# Fitting a minibinder to a TNase-like domain

The surface this binder covers belongs to a TNase-like domain-containing protein from Pseudomonadaceae. It runs from a cysteine-bearing loop, across a largely nonpolar helical patch, to a glutamate-rich helix and a loop carrying arginines and an isoleucine. The binder, 69 residues long, meets it with three strands and nearby loops.

Target sequence: MRRILSILLLSLSGAALAHEQCRVSAIDSGDRLTCRGDDGLSRSIHLRGIEAPDEPFAQRARETLQRLALGRTASLRAAQRQADGTLRAAVWVEPADCPGCGQTLDAGRALLSVGLARWRSADEQDAEEQGQYAFEEQEARARRIGLWRAP

Starting binder: ELDIRYSAFEDEDGDWQIWIFLPRQGRFLAKARISGGKVKSLSYDSNLSEEEIREVLELLREVVKEKAQ

Co-folded model of the target and the binder:
Amino acid sequence: MRRILSILLLSLSGAALAHEQCRVSAIDSGDRLTCRGDDGLSRSIHLRGIEAPDEPFAQRARETLQRLALGRTASLRAAQRQADGTLRAAVWVEPADCPGCGQTLDAGRALLSVGLARWRSADEQDAEEQGQYAFEEQEARARRIGLWRAP
Amino acid sequence: ELDIRYSAFEDEDGDWQIWIFLPRQGRFLAKARISGGKVKSLSYDSNLSEEEIREVLELLREVVKEKAQ
Repeated sequence: MRRILSILLLSLSGAALAHEQCRVSAIDSGDRLTCRGDDGLSRSIHLRGIEAPDEPFAQRARETLQRLALGRTASLRAAQRQADGTLRAAVWVEPADCPGCGQTLDAGRALLSVGLARWRSADEQDAEEQGQYAFEEQEARARRIGLWRAP
Repeated sequence: ELDIRYSAFEDEDGDWQIWIFLPRQGRFLAKARISGGKVKSLSYDSNLSEEEIREVLELLREVVKEKAQ
């Protein structure tokens, strides 16, 4: 009977946990923000699956994203680097009314739910996320809220 | 048991958008809309257990009372 004690340096990289974290430092539009990581580097983020509306709703969409995300820690889910260096990611934030709850609110889905974004169905999303985003857009359209209130 | 929590924000029609989650597990559970003191839509995340569904429904009963219009 032979015992081999192997010391495995298991670098369980944070990649298996797949959620890059950063602090939101600027809201650039209703679908774009700037986020600073623990490395001190800023990242330009396009929120996956949404497209900000045109005026007259564009400013309101930006302001709503600001209330949801500015100054908060965000978790970037399934981030994909684009050719221009931006990251396309789902941006999950800590809810303003639930301190200590962690990054459990999907900011892009929240904008859809109140009619301040369109679903960008061409973005790569898994089937569950696609269904959730489509549902929120469909509800906002049916209720004629936000951008769906159109004259 | 489960440390279930929620976040709420009011939309322009006065409906409440309710996000339900388990913060210690970092898990989103469900999204609901409350209008006129009733749950008008409810969407569960995939793979909720029967216990998690019961906890969501129990929480929503309390949230409806708090957000009664």

All structures and binding effects described here are computed, and none has been measured. Each mutant is built from and compared with the parent sequence, meaning the best design so far, and its edits carry forward only if it becomes the new parent.

## The central patch and its flanks

If I had to sum up the prediction for Gln17 to Phe in a word, it would be "better". The glutamine only grazes the target, whereas the ring rests against target Val114 and Ile145, plausibly burying nonpolar surface. The whole binder also shifts, and its Asp11 loses a salt bridge to target Arg143, so the effect may not be purely local. This mutant becomes the parent sequence.

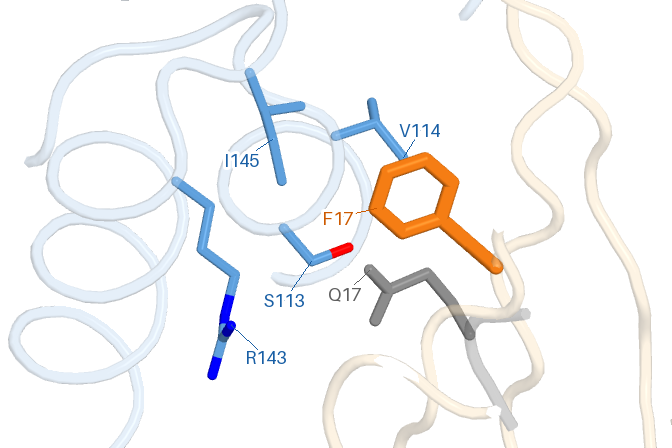
Gln17 to Phe, with the old side chain in gray, the new one in orange, and target Ser113, Val114, Arg143 and Ile145 in blue. Only one of the repeated predictions is pictured each time, with dashes for its possible hydrogen bonds; the text counts only contacts that most of the models share.

If Glu12 to Asp, Phe28 to Val and Ser41 to Lys are introduced together, binding is predicted to weaken greatly. In the parent, these positions lie against target Arg60, Arg109 and Arg143, respectively. The mutant cannot be placed reliably on the target, so there are no new contacts to interpret.

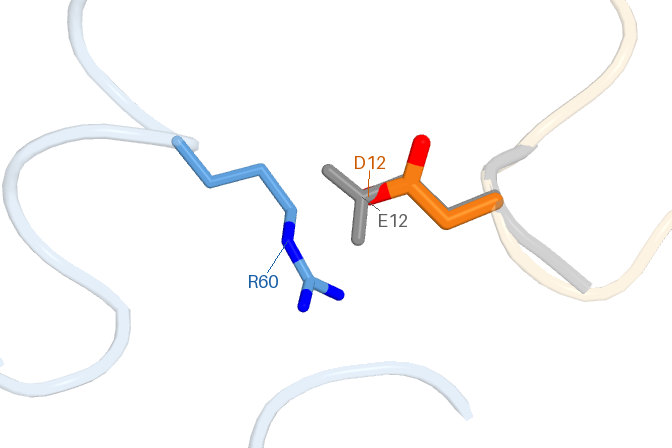
Glu12 to Asp near target Arg60, with the mutant laid onto the parent's pose.

With the parent sequence as the baseline, Gly26 to Glu plus Phe28 to Val lowers predicted affinity. Glu26 forms a salt bridge with target Arg77, where glycine had no steady partner. Val28, however, hardly reaches target Arg109, on which the larger ring rested, and binder Lys31 loses its salt bridge to target Glu139.

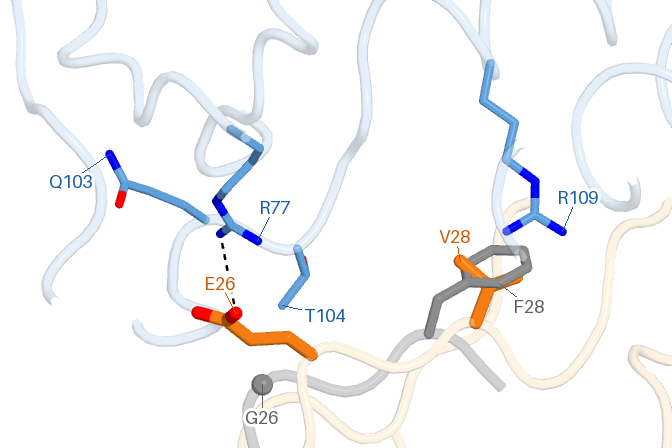
Phe28 to Val and Gly26 to Glu, with target Arg77, Gln103, Thr104 and Arg109.

With Gly26 to Glu alone, predicted affinity holds. The glutamate merely brushes target Thr104, and the parent stays unchanged. This points to Val28 as the cause of the previous loss, probably because an aromatic face can lie along an arginine side chain as a short valine cannot.

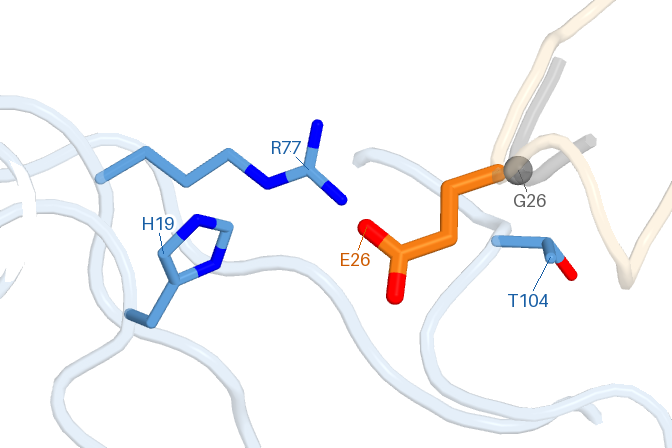
Gly26 to Glu beside target His19, Arg77 and Thr104.

The Phe9 to Ile mutant is predicted to engage the target less strongly than the parent does. On the binder's first strand, the ring spans target Thr64, Arg67 and Val114, while isoleucine meets Leu68 instead. In this setting, the smaller side chain seems to cover the helices less well.

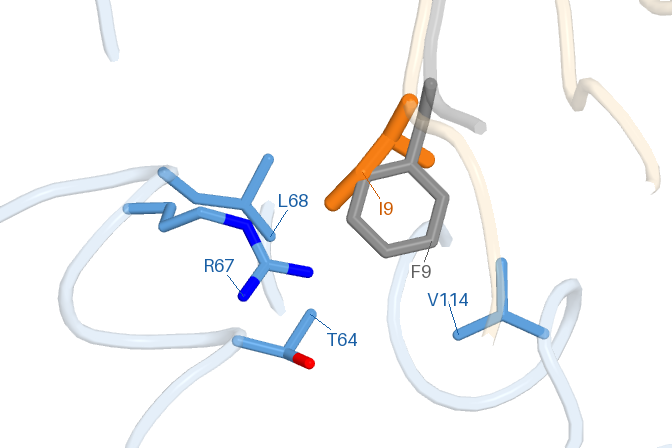
Phe9 to Ile among target Thr64, Arg67, Leu68 and Val114.

## The acidic helix and the strands beside it

As for Glu12 to Asp, Lys31 to Arg and Ser41 to Lys together, modelled binding is essentially unaffected. Asp12 preserves the salt bridge to target Arg60, Arg31 preserves those to target Glu136 and Glu139, and Lys41 lies against target Phe135 and Glu139. Keeping the charges at positions 12 and 31 apparently keeps their pairings, but the edits are not carried forward.

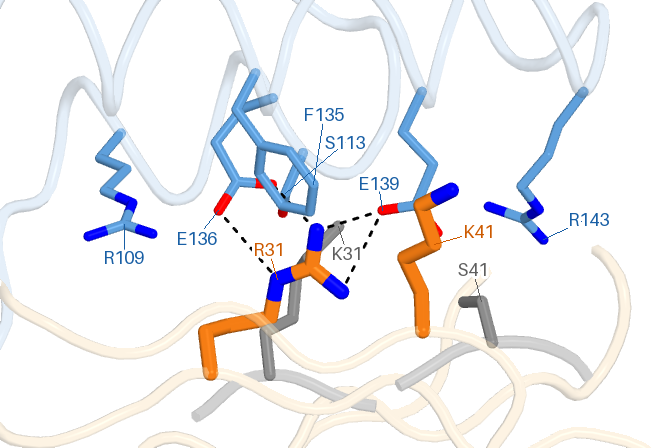
Lys31 to Arg and Ser41 to Lys, with target residues including Phe135, Glu136 and Glu139.

In a word, the prediction for Phe17 to Ile, Trp19 to Phe and Lys31 to Arg is "better". Ile17 settles on target Ser113 in place of Val114 and Ile145. Phe19 gives up tryptophan's hydrogen bond to target Ser113 and sits against Leu105, Arg109 and Ala110. Arg31 keeps the salt bridges to the acidic helix and adds contact with target Phe135, despite the like charge of target Arg109 nearby. Smaller nonpolar residues may seat the second strand more comfortably, though no edit can be credited alone. All three enter the parent sequence.

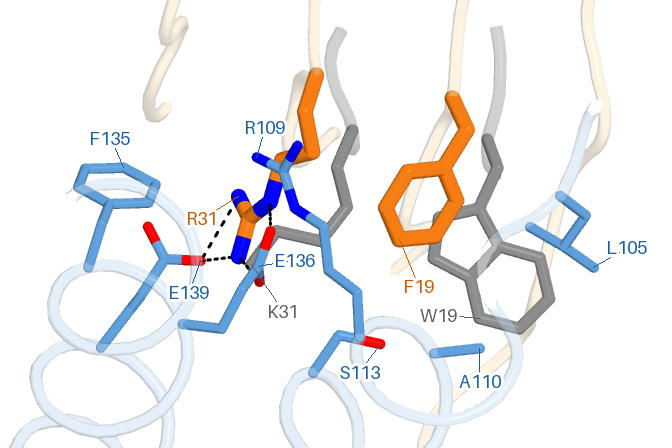
Lys31 to Arg and Trp19 to Phe, with target residues including Leu105, Arg109, Phe135 and Glu136.

## The loops at either end of the site

If Arg5 to Tyr, Asp45 to Asn and Asn47 to Lys are introduced, binding is expected to weaken. Tyr5 rests on target Cys98 and Cys101 as arginine did, Asn45 replaces a like-charge approach to target Glu128 with a hydrogen bond, and position 47 has no lasting contact either way. These contacts do not explain the loss.

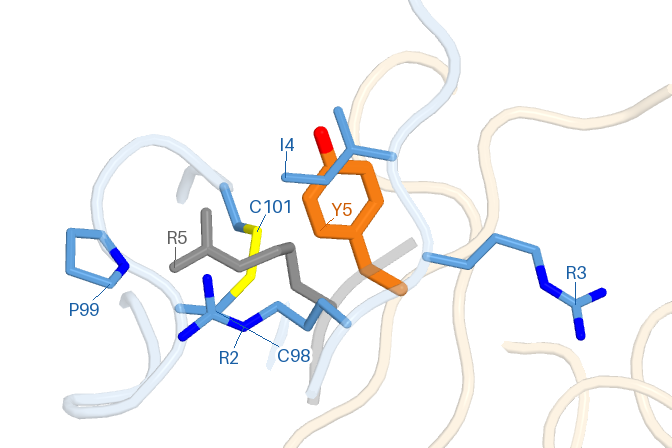
Arg5 to Tyr, with target residues including Cys98, Pro99 and Cys101.

Relative to the parent sequence, Asp13 to Leu raises predicted affinity. This binder loop residue trades a salt bridge with target Arg149 for nonpolar contact with Ile145, while binder Asp11 regains its bridge to target Arg143. Exposed ion pairs often contribute little because water competes for both charges, so covering the isoleucine may be worth more. Leu13 is carried forward.

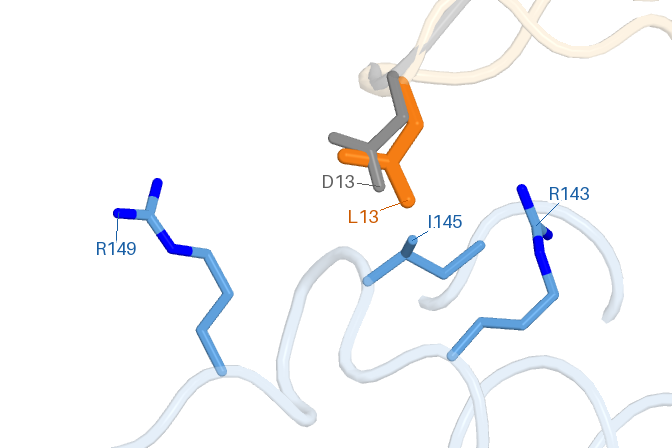
Asp13 to Leu beside target Arg143, Ile145 and Arg149.

As a result of Ala8 to Arg and Phe19 to Tyr, computed affinity decreases. Position 8 keeps its backbone hydrogen bond to target Asp97, but binder Ser7 loses its own bond to that residue. Tyr19 gains hydrogen bonds to target Ser113 and Glu136 while leaving Ala110. A hydroxyl must shed water to enter an interface and may not repay that cost here, although either edit could be responsible.

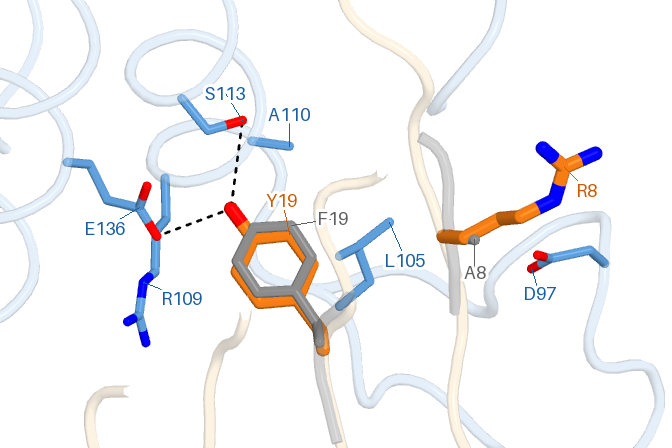
Phe19 to Tyr and Ala8 to Arg, with target residues including Asp97, Ala110, Ser113 and Glu136.

The mutant combining Tyr6 to Ile, Ala8 to Val and Asp45 to Asn is predicted to engage the target less strongly than the parent. Position 6 stays at the fringe of the target's cysteine loop, Val8 keeps the backbone bond to target Asp97, and Asn45 adds a hydrogen bond to target Glu128. Binder Arg33 no longer lies against target Glu139, but no clear cause emerges.

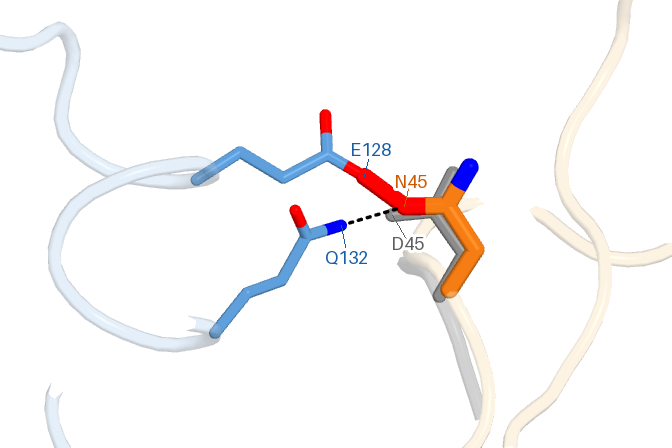
Asp45 to Asn with target Glu128 and Gln132.

## Along the first and third strands

When it comes to Arg33 to Lys, predicted binding suffers badly. On the third strand, lysine retains the salt bridge to target Glu139 and contact with Arg143, but loses arginine's close packing against Glu139. Binder Arg31 and Ser41 also lose their bonds to that glutamate. Arginine's broad, flat end may help organize this polar cluster in a way that charge alone cannot.

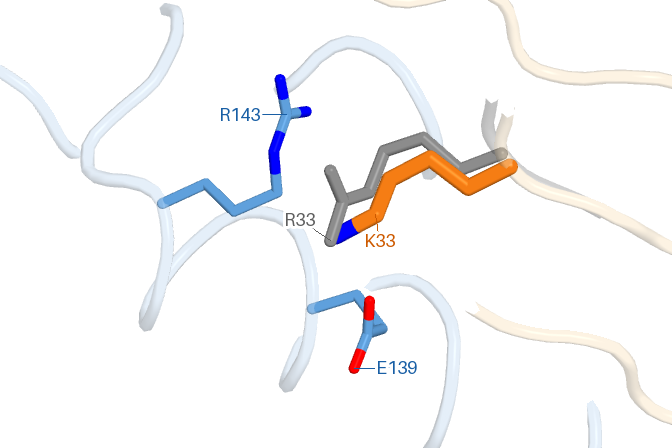
Arg33 to Lys with target Glu139 and Arg143.

My one-word summary of the prediction for Ala8 to Tyr is "worse". The backbone bond to target Asp97 survives and the ring finds no partner, while binder Phe19 slips off target Ala110. Every larger residue tried at position 8 has accompanied a predicted loss, suggesting that bulk disturbs how the strand sits, though only this mutant isolates the position.

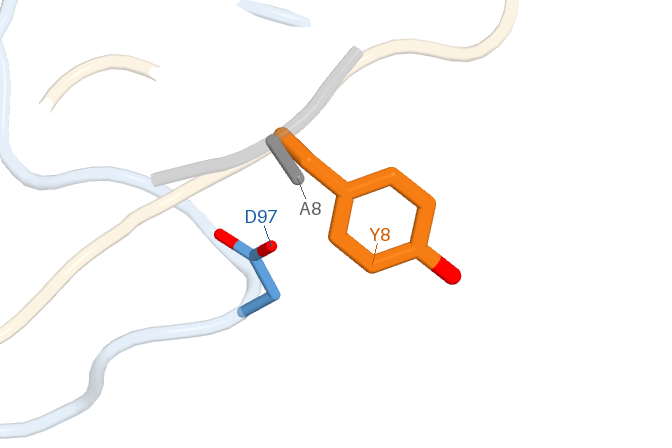
Ala8 to Tyr beside target Asp97.

If the binder takes on Arg5 to Ile, Arg31 to Val and Ser46 to Lys, binding is expected to weaken sharply. No trustworthy bound arrangement emerges, so only the parent's contacts offer clues. Valine cannot replace Arg31's salt bridges to target Glu136 and Glu139. The other edits could disturb Arg5's contact with the target's cysteines and Ser46's hydrogen bonding to target Glu128.

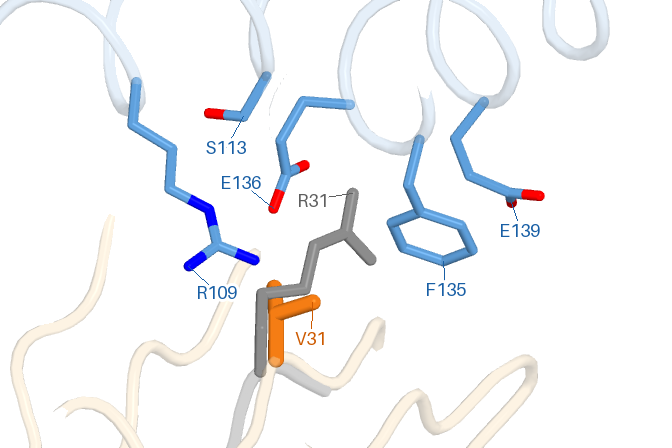
Arg31 to Val, with target Arg109, Ser113, Phe135, Glu136 and Glu139.

Taking the parent as the baseline, Gly26 to Glu with Ser41 to Lys raises computed affinity. Glycine scarcely met target Arg77, whereas Glu26 makes a salt bridge and a backbone hydrogen bond with it. Lys41 replaces serine's hydrogen bond to target Glu139 with a salt bridge, as binder Arg31 loses its own. Complementary charges plausibly help, though neither edit brought a gain in earlier settings. Both join the parent sequence.

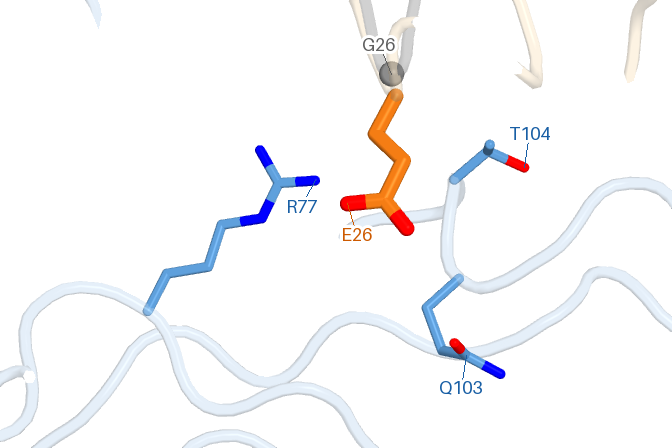
Gly26 to Glu with target Arg77, Gln103 and Thr104.

As a result of Phe9 to Ile, Pro23 to Val and Ser43 to Asn, predicted affinity increases. Position 9 moves from target Leu68, Leu105 and Ala110 to Val114. Val23 and Asn43 keep their predecessors' partners, target Cys101 and Phe135. Ile9 was unfavorable on its own earlier, so either the remodelled second strand now accommodates it or its companions outweigh its cost. All three edits carry forward.

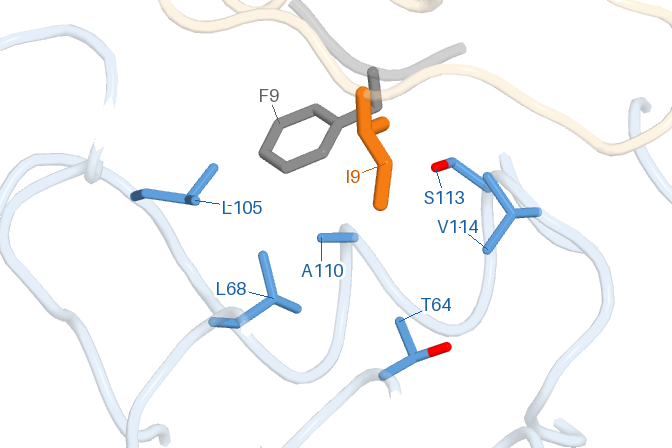
Phe9 to Ile, with target residues including Leu68, Leu105, Ala110 and Val114.

## Around target Arg143

The mutant with Phe19 to Ile, Glu26 to Phe and Arg33 to Glu is predicted to engage the target far less strongly than the parent. Ile19 retains target Arg109 but loses Leu105 and Ala110. Phe26 exchanges hydrogen bonds for contact with target His19, Arg77 and Trp92, and Glu33 puts a negative charge beside target Glu139. Thinner central packing and charge repulsion may both contribute.

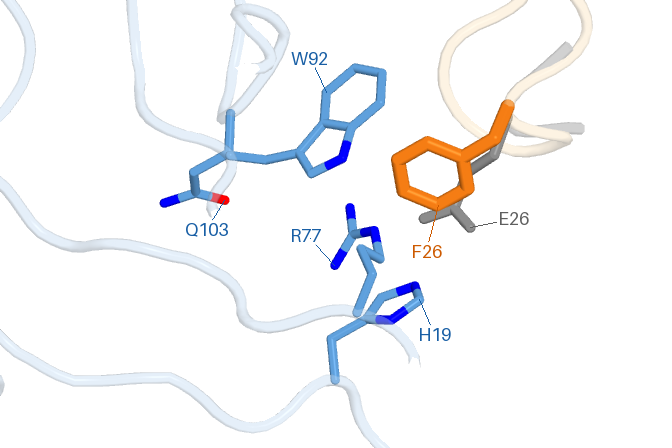
Glu26 to Phe near target His19, Arg77, Trp92 and Gln103, with the parent laid onto the mutant's pose.

In the case of Asp11 to Ile, Ile17 to Thr and Arg33 to Trp, modelled binding suffers greatly. Ile11 cannot keep the salt bridge to target Arg143, Thr17 only skims target Ser113, and Trp33 lies on target Arg143 as arginine did. Binder Glu12 and Leu13 both leave target Ile145, suggesting that the edits together loosen this binder loop.

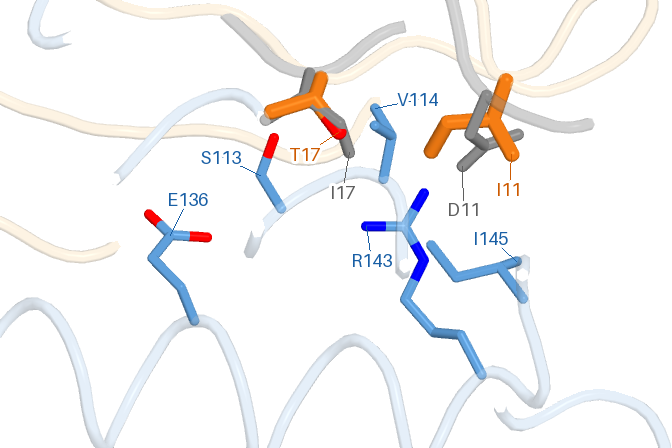
Asp11 to Ile and Ile17 to Thr, with target residues including Ser113, Val114, Arg143 and Ile145.

For Asp15 to Glu, the word for the predicted effect is "neutral". The longer acid keeps the salt bridge to target Arg143, though it no longer nestles against that side chain. Charge seems to matter more than length here, and the parent keeps Asp15.

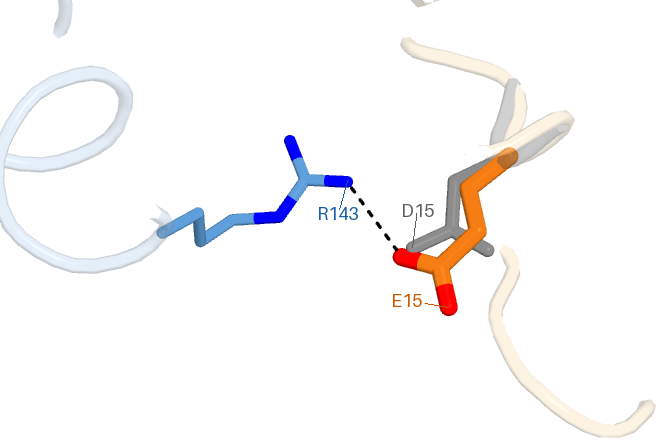
Asp15 to Glu beside target Arg143.

## The whole interface

The best design overall is predicted to bind far better than the starting binder, with a confidently modelled interface. It differs from the start by carrying Ile9, Leu13, Ile17, Phe19, Val23, Glu26, Arg31, Lys41 and Asn43.

Final binder: ELDIRYSAIEDELGDWIIFIFLVRQERFLARARISGGKVKKLNYDSNLSEEEIREVLELLREVVKEKAQ

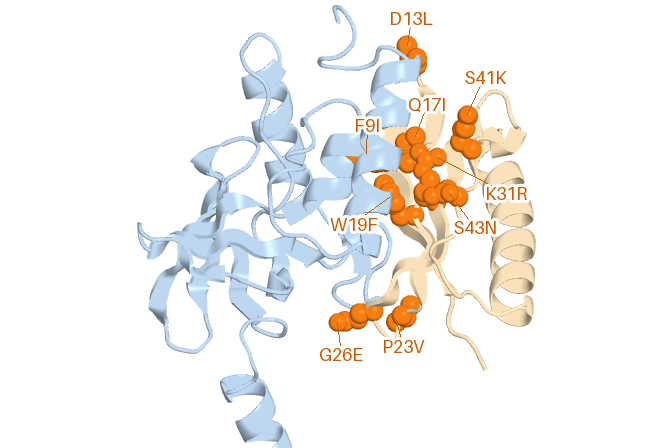
The final complex, with the target in pale blue, the binder in pale orange, and side chains that differ from the start as orange spheres.

The predictions favor a nonpolar center, with binder Phe19 on target Leu105, Arg109 and Ala110, and an aromatic ring at binder position 28 against target Arg109. Binder positions 9 and 17 suit hydrophobic residues whose best size appears to depend on their neighbors. At one end, binder Arg5, Phe21 and Val23 cover the cysteine loop, while Ser7 and the backbone of a small residue at position 8 bond to target Asp97. At the other, binder Leu13 covers target Ile145.

Around that center, the predictions favor complementary charges: acids at binder positions 11 and 15 for target Arg143, and binder Arg31 and Lys41 for target Glu136 and Glu139. Binder Glu26 adds hydrogen bonds to target Arg77 and Gln103. Several of these residues arrived in groups, so their separate worth is uncertain.

The predictions argue against shrinking binder Phe28, enlarging Ala8 and, above all, replacing Arg33. That arginine lies against target Arg143 despite their like charges, yet every mutant without it fares far worse, even the one that changes it only to lysine.